This document concerns binders to a bacterial protein-tyrosine-phosphatase.

Target sequence: MGKDLVGDCRVVDIHCHLLPDMDDGARSWEESLKMARIASESGINTVVATPHWIQGTVWEPNPDVVRKKVSELNELLCKNCIPLSVFPGMEIGISENVVELVSSGRVLTLAEGRYVLVEVPFFSLPVGIEEVVYRLVDRGFFPILAHPERSRDIQKNPKRICDLVDNGALIQITAGSLCGCFGGKAKKCALELIELDAVHIVASDAHSSDKRPPLLSKAMDIVKRIKGIEYTNRLLLNASRCLG

Starting binder, the first parent sequence: MKLEKLINKTFRVKFIDIDDEENYVEVTFYLKKVDGEYIFKADLGFTYMPIGKDKDMEKAVKEGLKNLNYFVKRALNDEGIEVKKIKFIEEIN

Predicted complex (target, then binder):
């Protein structure tokens, strides 16, 4: 058998709010560096910076601002000897025109590739989410639905996610959900989605250096106990594919 | 509208959670100027968010207040607190 898969796998966190002054994530460059150090010291070697982009709100960052802040962060990481690479991206609030926003370059894909991180609302799935998934796939993108285990509609009926997966959606659950950080309903839903084989990626959705740090290891240990090492390695490989 | 009555002042936002219990969160408002724009920010202690932005100071505040319930509810949900509805906001200092 070949190489040690843990040692050969890039540990990528595709969902992290570590850029300063963009949204409800990092408050300063100092906090950005603390978050990056935590990620690196826990074994993450690559992060996609995903500030919120929500149409109709003040959270509509210019892609060039995101790219510039990512470049500045990587320079700071090098100067501070933190072995972490950061790529630009966005967490895009779902809306009927996400396909147009992505296609025109008004929003960023993960690492400027073909993977699109789309935020699922906490209350109800918006009307037309299936059409949004379909249109993204039809245009050659890979839609990733962020943290559906935190949606009340999915918590009430987790099997609804299977229809979206069948239509080409990838599912990212939040590491904190598996660890109980977002309550029992989110934890139960995350575990149920794993049992349905509907989960493709685990990401931190980190927002701070203290309360919501960029850590994956505890959640990945839980997945390993439930589904074994082969499944866990597939989650890691799926996350690394978002870079390319 | 009098900005000195909002900025650096703390307010109580009352809400009903999913268990029909009345609770509140405190919010303090700040205004920051960045690259020629005013950013109206809400600090809930556990999070600190831009909620309004404009080159005109009063428009940035107006935008933020218009969307305040959305951002407060979003912040509480991110902390694992399920909010049924926001009731009202009152100053406490």
């Amino acid at each position: 058998m070949g190489k040690d898969l843990v040692g050969d796998c890039r540990v990528v966190d595709i969902h992290c709010h570590l850029l300063p002054d963009m949204d409800d994530g990092a408050r300063s460059w100092e906090e950005s560096l603390k978050m990056a150090r935590i990620a690196s010291e826990s074994g993450i070697n690559t992060v996609v910076a995903t500030p919120h982009w929500i149409q109709g709100t003040v959270w509509e960052p210019n892609p060039d601002v995101v790219r510039k802040k990512v470049s500045e962060l990587n320079e700071l990481l090098c100067k501070n000897c933190i072995p972490l690479s950061v790529f630009p991206g966005m967490e895009i609030g779902i809306s009927e025109n996400v396909v147009e926003l992505v296609s025109s370059g008004r929003v960023l894909t993960l690492a400027e590739g073909r993977y699109v991180l789309v935020e699922v609302p906490f209350f109800s799935l918006p009307v037309g989410i299936e059409e949004v998934v379909y249109r993204l796939v039809d245009r050659g993108f890979f839609p990733i639905l962020a943290h559906p285990e935190r949606s009340r509609d999915i918590q009430k009926n987790p099997k609804r996610i299977c229809d979206l997966v069948d239509n080409g959606a990838l599912i990212q659950i939040t590491a904190g959900s598996l660890c109980g950080c977002f309550g029992g309903k989110a934890k139960k839903c995350a575990l149920e989605l794993i049992e349905l084989d509907a989960v493709h990626i685990v990401a931190s959705d980190a927002h701070s250096s203290d309360k919501r740090p960029p850590l994956l290891s505890k959640a990945m240990d839980i997945v390993k106990r439930i589904k074994g090492i082969e499944y866990t390695n597939r989650l890691l490989l799926n996350a690394s594919r978002c870079l390319g | 509208m009098k900005l000195e009555k909002l900025i650096n002042k703390t307010f109580r936002v009352k809400f009903i959670d999913i268990d029909d219990e009345e609770n509140y969160v405190e919010v303090t408002f700040y205004l920051k100027k960045v690259d020629g724009e005013y950013i109206f920010k809400a600090d809930l202690g556990f999070t600190y968010m831009p909620i309004g932005k404009d080159k005109d100071m009063e428009k940035a505040v107006k935008e933020g207040l218009k969307n305040l319930n959305y951002f407060v509810k979003r912040a509480l949900n991110d902390e694992g607190i399920e909010v049924k509805k926001i009731k009202f906001i009152e100053e406490i200092n």

Every structure, contact and ranking below is computed: the verdicts reflect predicted interface quality, and no experiment stands behind them.

## Variant 1: Y70->K, D78->P, E82->V

Y70 and D78 sit on the binder's helix 1, and E82 is in the loop that follows it. In the parent sequence, Y70 lies near the target's I54 and T57. D78 forms salt bridges with the target's R150 and R212, touches F122, and makes a backbone H-bond to R150, though it also sits close to the like-charged D24. E82 pairs with the target's K185.

With all three edits, the variant is a far poorer predicted binder, and the parent sequence stays. The model no longer places the binder with any confidence, so there are no new contacts to read. Two acids that pair with basic target residues are gone, which probably hurts, but the edits can't be separated.

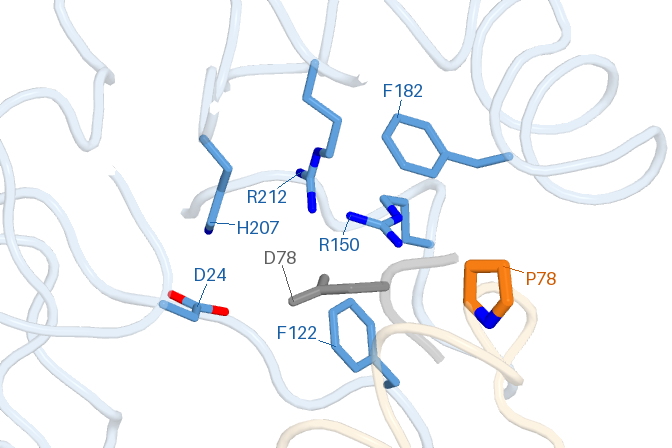
D78->P laid onto the parent's pose, with the old side chain gray, the new one orange, and the target's D24, F122, R150, F182, H207 and R212 blue. These views use one predicted model apiece and draw its polar contacts as dashes; a bond that most other predictions lack is treated as absent in the text.

## Variant 2: Y48->N, F71->Y, K73->E

Y48, on strand 4, rests against the target's R27. On helix 1, F71 lies against T57 and W59, and K73 against F123.

This variant is neither better nor worse in any clear way, and the parent sequence is kept. N48 still meets R27. Y71 holds T57 and W59, adds V58, and its side chain H-bonds to the backbone of V58. E73 has only a slight contact with F123. Y71 is still aromatic, which likely explains why its place against W59 survives.

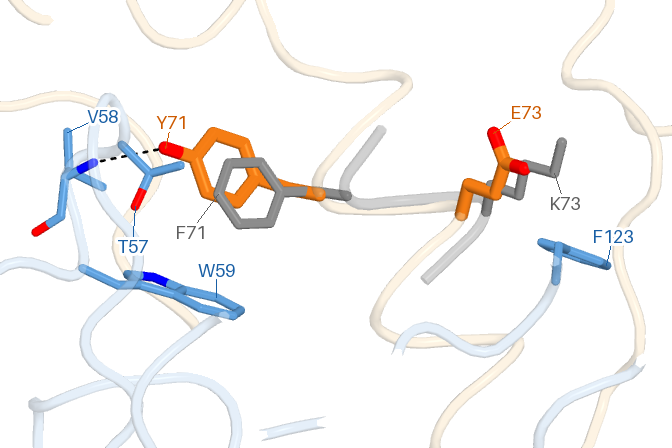
F71->Y and K73->E beside the target's T57, V58, W59 and F123.

## Variant 3: K32->Y, Y48->F, E63->R

K32, on strand 2, forms a salt bridge with the target's D21. Y48 again covers R27, and E63, on helix 1, sits at the margin of T57 and V58.

No real change is predicted, so the parent sequence carries on. F48 keeps the contact with R27, while Y32 and R63 find no lasting partner on the target. Elsewhere, D78 loses its contact with F122 and its backbone H-bond to R150, while N77 gains an H-bond to R150 and E79 a salt bridge with K211. These gains may offset the lost K32 charge pair.

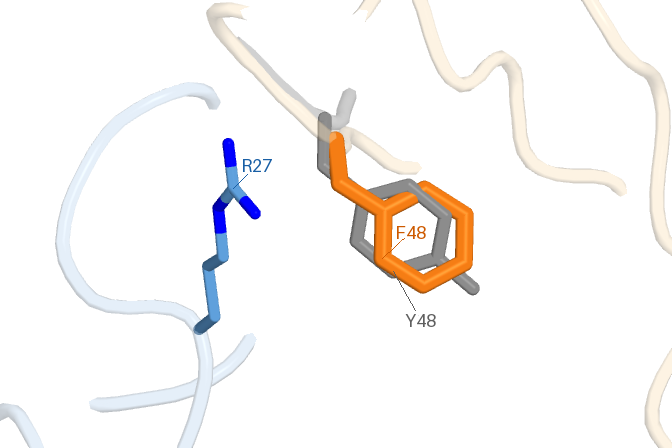
Y48->F next to the target's R27.

## Variant 4: G45->P, F71->M, D78->P

G45 is in a loop near the target's R27. F71 lies against T57 and W59, and D78 is the helix 1 acid paired with R150 and R212.

Together these edits give a far poorer predicted binder, and the parent sequence is retained. Once more the model can't settle on a binding pose. D78->P also appears in Variant 1, and proline can't replace the acid's charge beside two arginines. That is a plausible cause, but G45->P and F71->M may contribute.

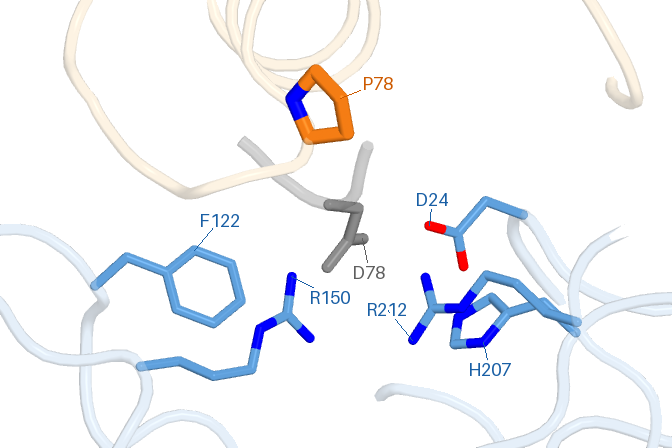
D78->P in the neighborhood of the target's D24, F122, R150, H207 and R212.

## Variant 5: K32->H, I51->Y, G52->Y

K32 holds its salt bridge with the target's D21. I51 and G52 are neighbors on strand 4, each making only slight contact with V58.

The result is a far poorer predicted binder; the parent sequence is unchanged. No trustworthy pose remains to show what the new side chains do. Two large rings now stand where a medium side chain and a glycine were, so crowding is a reasonable suspicion, though the loss of K32 could matter too.

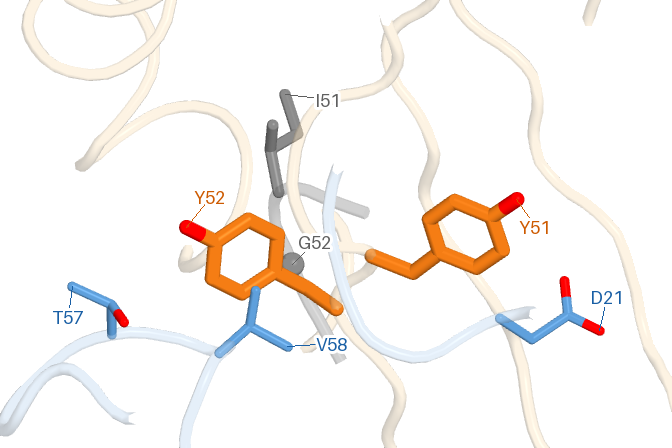
I51->Y and G52->Y laid onto the parent's pose, with the target's D21, T57 and V58.

## Variant 6: P50->E

P50, on strand 4, touches the target's D23, and its backbone H-bonds to W59.

As a predicted binder, this variant is level with the parent sequence, which therefore stays. E50 keeps the backbone link to W59 and adds a backbone-to-backbone H-bond with D23. K32 and I39 now touch D21, while K53 lets go of V58. The added backbone bond may be offset by placing a negative charge near D21 and D23.

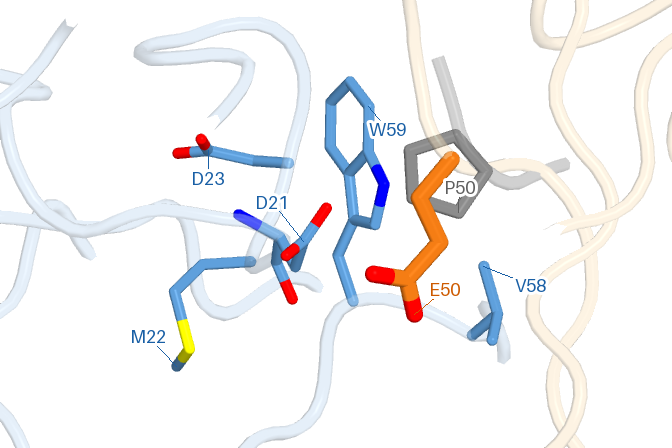
P50->E facing the target's D21, M22, D23, V58 and W59.

## Variant 7: I51->G, R74->D, N77->D

I51 is the strand 4 residue near the target's V58. On helix 1, R74 forms a salt bridge with E119, H-bonds to H52 and lies against W59. N77 sits against F122 and F123, and its backbone H-bonds to R150.

This is a far poorer predicted binder, and the parent sequence remains in place. The model gives no dependable pose. R74->D puts an acid where a base faced the target's E119, turning attraction into likely repulsion. How much the other two edits add is unknown.

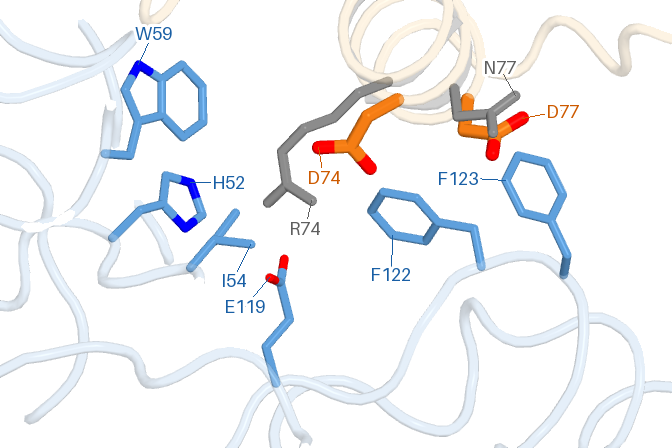
R74->D and N77->D laid onto the parent's pose, with the target's H52, I54, W59, E119, F122 and F123.

## Variant 8: F46->Q, P50->W, K73->W

F46 is a loop residue at the edge of the target's R27. P50 touches D23 and has its backbone link to W59, and K73 lies against F123.

The prediction barely moves, and the parent sequence is kept. W50 spreads over M22, D23, V58 and W59, keeps the backbone bond to W59, and uses its side chain to H-bond to the backbone of M22. Q46 only skirts K211, and W73 has no stable contact. K32 gains an H-bond to the backbone of R27, while K53 loses V58. The contacts don't explain why W50's wider coverage brings no gain.

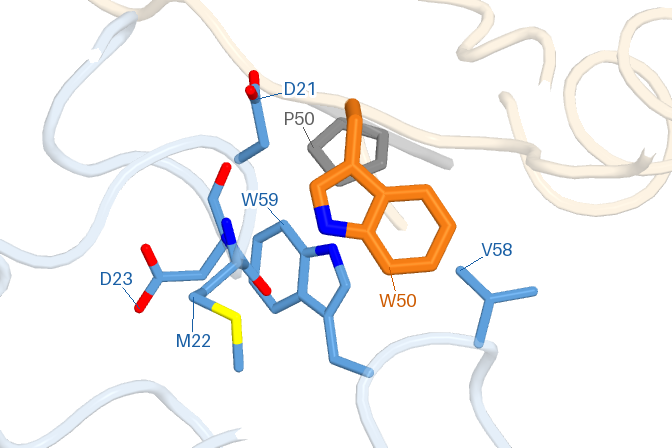
P50->W among the target's D21, M22, D23, V58 and W59.

## Variant 9: V83->A

V83, in the loop after helix 1, has no steady contact with the target.

Its replacement makes no meaningful difference to predicted binding, and the parent sequence stands. A83 comes only marginally near F123. A small trim at a residue that wasn't engaged would be expected to matter little.

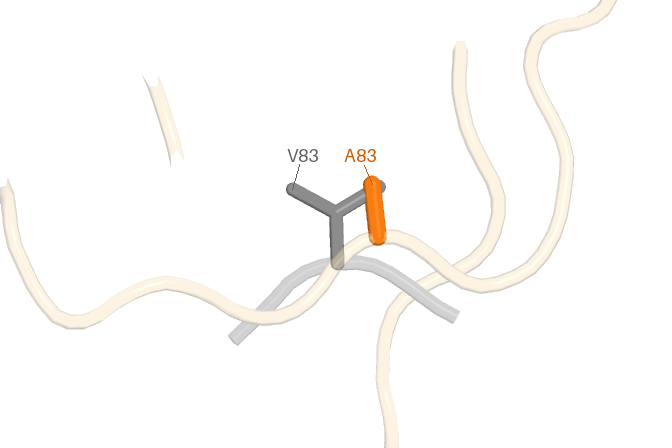
V83->A, where no target residue is close enough to be drawn.

## Variant 10: P50->Q

P50 is again the strand 4 residue that touches the target's D23, with its backbone bonded to W59.

Made alone, this edit gives a better predicted binder, and Q50 is carried into the new parent sequence. The W59 link stays, and a backbone-to-backbone H-bond with D23 appears. K32 and I39 touch D21, K32 H-bonds to the backbone of R27, and K53 loses V58. E50 made the same backbone bonds without a gain, so Q50's advantage may be that it adds no negative charge near D21 and D23.

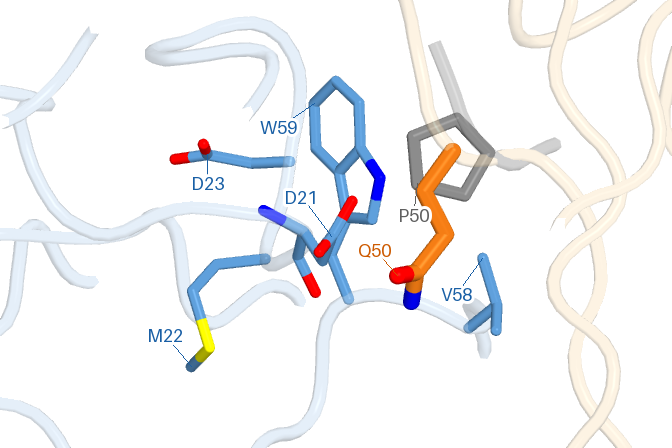
P50->Q beside the target's D21, M22, D23, V58 and W59.

## Variant 11: K5->E, N77->A, G80->V

K5 is a loop residue with no steady target contact. N77 now lies against the target's F123, and G80, in the loop after helix 1, comes just within reach of F123.

This variant is a far poorer predicted binder, and the parent sequence with Q50 stays. There is no reliable pose to examine. N77->A removes a side chain that touched F123, but with three edits made at once, the cause can't be assigned.

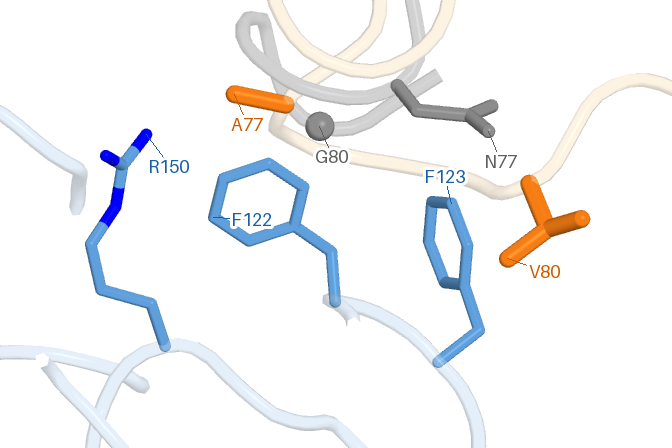
N77->A and G80->V laid onto the parent's pose, with the target's F122, F123 and R150.

## Variant 12: D78->Y

D78 holds the target's R150 and R212 by salt bridges, touches F122, and makes a backbone H-bond to R150, with D24 close by.

On its own, this edit makes a poorer predicted binder, so D78 is kept. Y78 isn't idle: it lies against F122, R150 and R212, its side chain H-bonds to R150, D205 and R212, and the backbone bond to R150 remains. What it lacks is negative charge, and H-bonds from a neutral ring probably don't make up for two lost salt bridges.

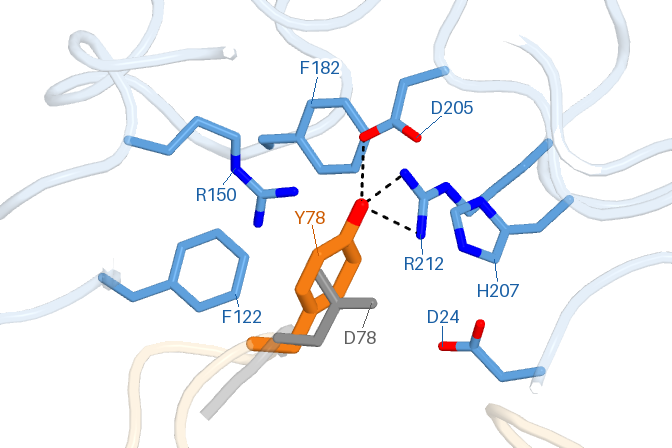
D78->Y near the target's D24, F122, R150, F182, D205, H207 and R212.

## Variant 13: I39->H, K53->Y, E63->I

I39, on strand 3, touches the target's D21. K53, on strand 4, is at the fringe of V58, and E63, on helix 1, rests against V58.

Predicted binding is essentially unaltered, and the parent sequence goes on as before. H39 has a weaker hold on D21, Y53 settles against V58, and I63 has no lasting contact. Q50's side chain gains an H-bond to the backbone of D21, while K32 no longer lies against D21. Small gains and losses seem to cancel.

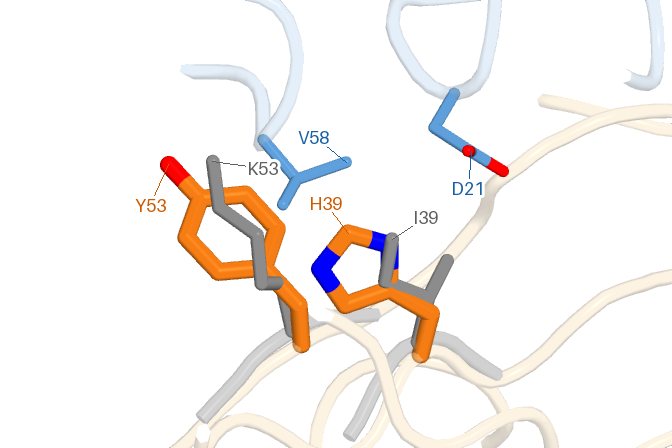
I39->H and K53->Y close to the target's D21 and V58.

## Variant 14: F46->W

F46 now lies at the edge of the target's K211.

The larger ring leaves predicted binding about where it was, and F46 stays. W46 has the same slight contact with K211, so the added size seems to find nothing more to cover.

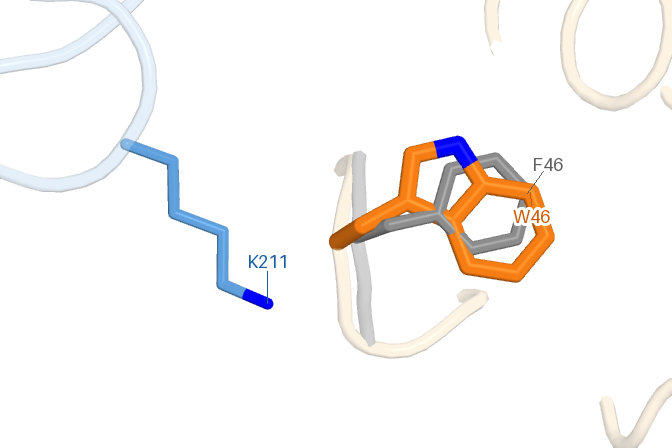
F46->W alongside the target's K211.

## Variant 15: K41->Y, G80->V, E82->F

K41, on strand 3, forms a salt bridge with the target's D21. G80 is near F123. E82 lies against F123 and forms a salt bridge with R152.

This is a better predicted binder, and all three edits enter the parent sequence. Y41 both H-bonds to D21 and lies against it. V80 covers F182 and G183, and F82 covers F122, F123 and R152. The binder's I18 also reaches F123 and R152, and Q50's side chain H-bonds to the backbone of D21, while K32 gives up its contacts with D21 and R27. Greater hydrophobic cover over the target's phenylalanines is a likely reason, but no single edit can claim the gain.

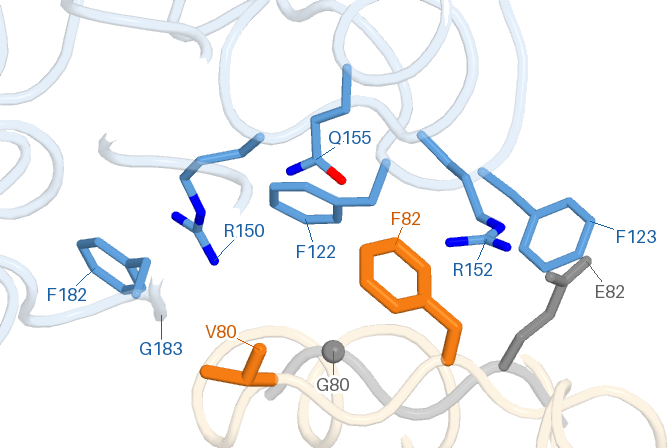
G80->V and E82->F against the target's F122, F123, R150, R152, Q155, F182 and G183.

## Variant 16: V34->I, Y48->F, F71->L

V34, on strand 2, is just in range of the target's D21. Y48 covers R27, and F71 lies against T57, V58 and W59.

The set yields a poorer predicted binder, and the parent sequence is not replaced. I34 and F48 keep their predecessors' contacts, but L71 keeps only W59. Y41 also loses its contact with D21, and Q50 its side-chain H-bonds there. L71 lacks the aromatic ring that spanned T57 to W59, which may explain part of the loss.

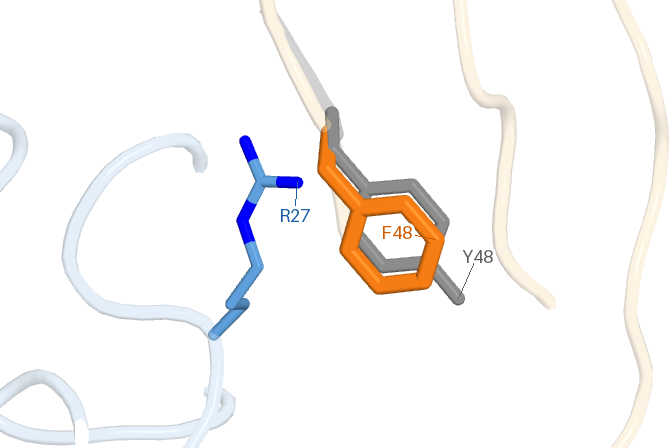
Y48->F with the target's R27.

## Variant 17: Q50->V

Q50's side chain H-bonds to D21, including its backbone. Its own backbone bonds to that of D23 and to W59.

Taken alone, the edit produces no clear shift in predicted binding, and Q50 remains. V50 keeps both backbone links and lies against D21, M22 and V58. Y41, M49 and Y70 lose contacts with D21, W59 and I54 respectively, while D78 regains F122 and its backbone bond to R150. Hydrophobic contact seems able to stand in for the lost side-chain H-bonds.

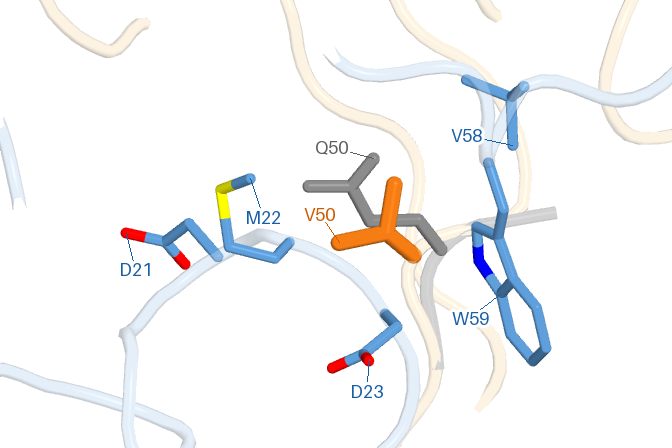
Q50->V over the target's D21, M22, D23, V58 and W59.

## Variant 18: Q50->V, N67->L, F82->E

Q50 has the bonds just described. N67, on helix 1, sits near the target's G56 and T57, and F82 lies against F122, F123 and R152.

The combination is a poorer predicted binder, and the parent sequence holds. V50 behaves as it does alone, and L67 lies against T57. E82 recovers the salt bridge with R152 but touches only F123 of the two phenylalanines, and I18 loses both F123 and R152. Since Q50->V alone changes little, the drop more likely involves N67->L, F82->E or the combination. Reduced hydrophobic cover near F122 and F123 is one candidate.

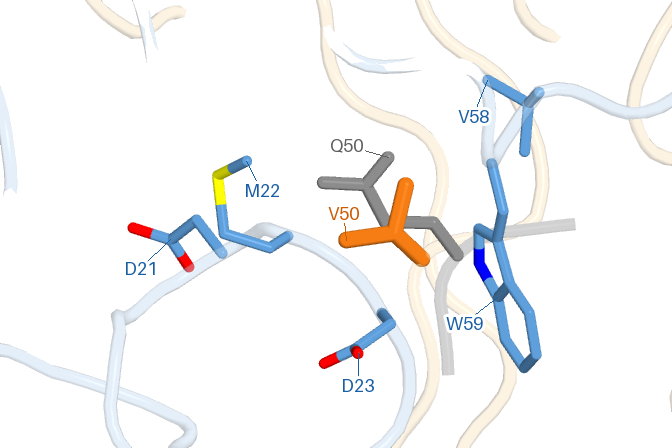
Q50->V, as placed in this triple variant, with the target's D21, M22, D23, V58 and W59.

## The best design and what this target wants

The best design is the parent sequence that emerged from Variant 15. It carries K41->Y, P50->Q, G80->V and E82->F, and is a far better predicted binder than the starting design.

Final binder: MKLEKLINKTFRVKFIDIDDEENYVEVTFYLKKVDGEYIFYADLGFTYMQIGKDKDMEKAVKEGLKNLNYFVKRALNDEVIFVKKIKFIEEIN

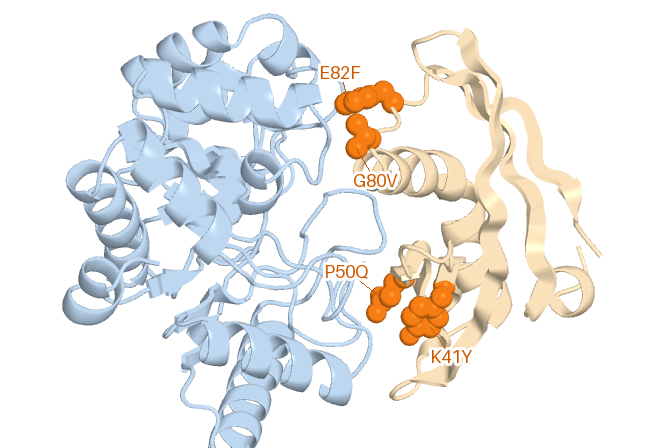
The whole final complex, target pale blue and binder pale orange, with the side chains that differ from the starting design as orange spheres.

The predictions favor a binder that matches charge on helix 1 and covers the target's exposed aromatic residues. Position 78 wants an acid for R150 and R212: tyrosine alone is poorer there, and both variants with proline fail badly, though in company with other edits. Position 74 is best left basic, facing E119, since the one variant with an acid there collapses, again alongside other changes.

At position 71, an aromatic side chain suits T57, V58 and W59. Tyrosine is tolerated, while the variants with methionine or leucine do worse, with other edits present. Around F122, F123 and F182, hydrophobic side chains at 80 and 82 look favorable, but only as part of a set: V80 also appears in a failed variant, as does V82.

Strand 4 should keep its backbone bonds to D23 and W59. Position 50 does well with glutamine or valine, while glutamate gains nothing over proline beside D21 and D23. Tyrosine at 41 meets D21 well in the best design, though its own share of the gain is untested. Changes at 51 and 52 call for caution, because every variant that has them fails, always in combination. Positions 46, 48, 73 and 83 appear forgiving, and offer less to gain.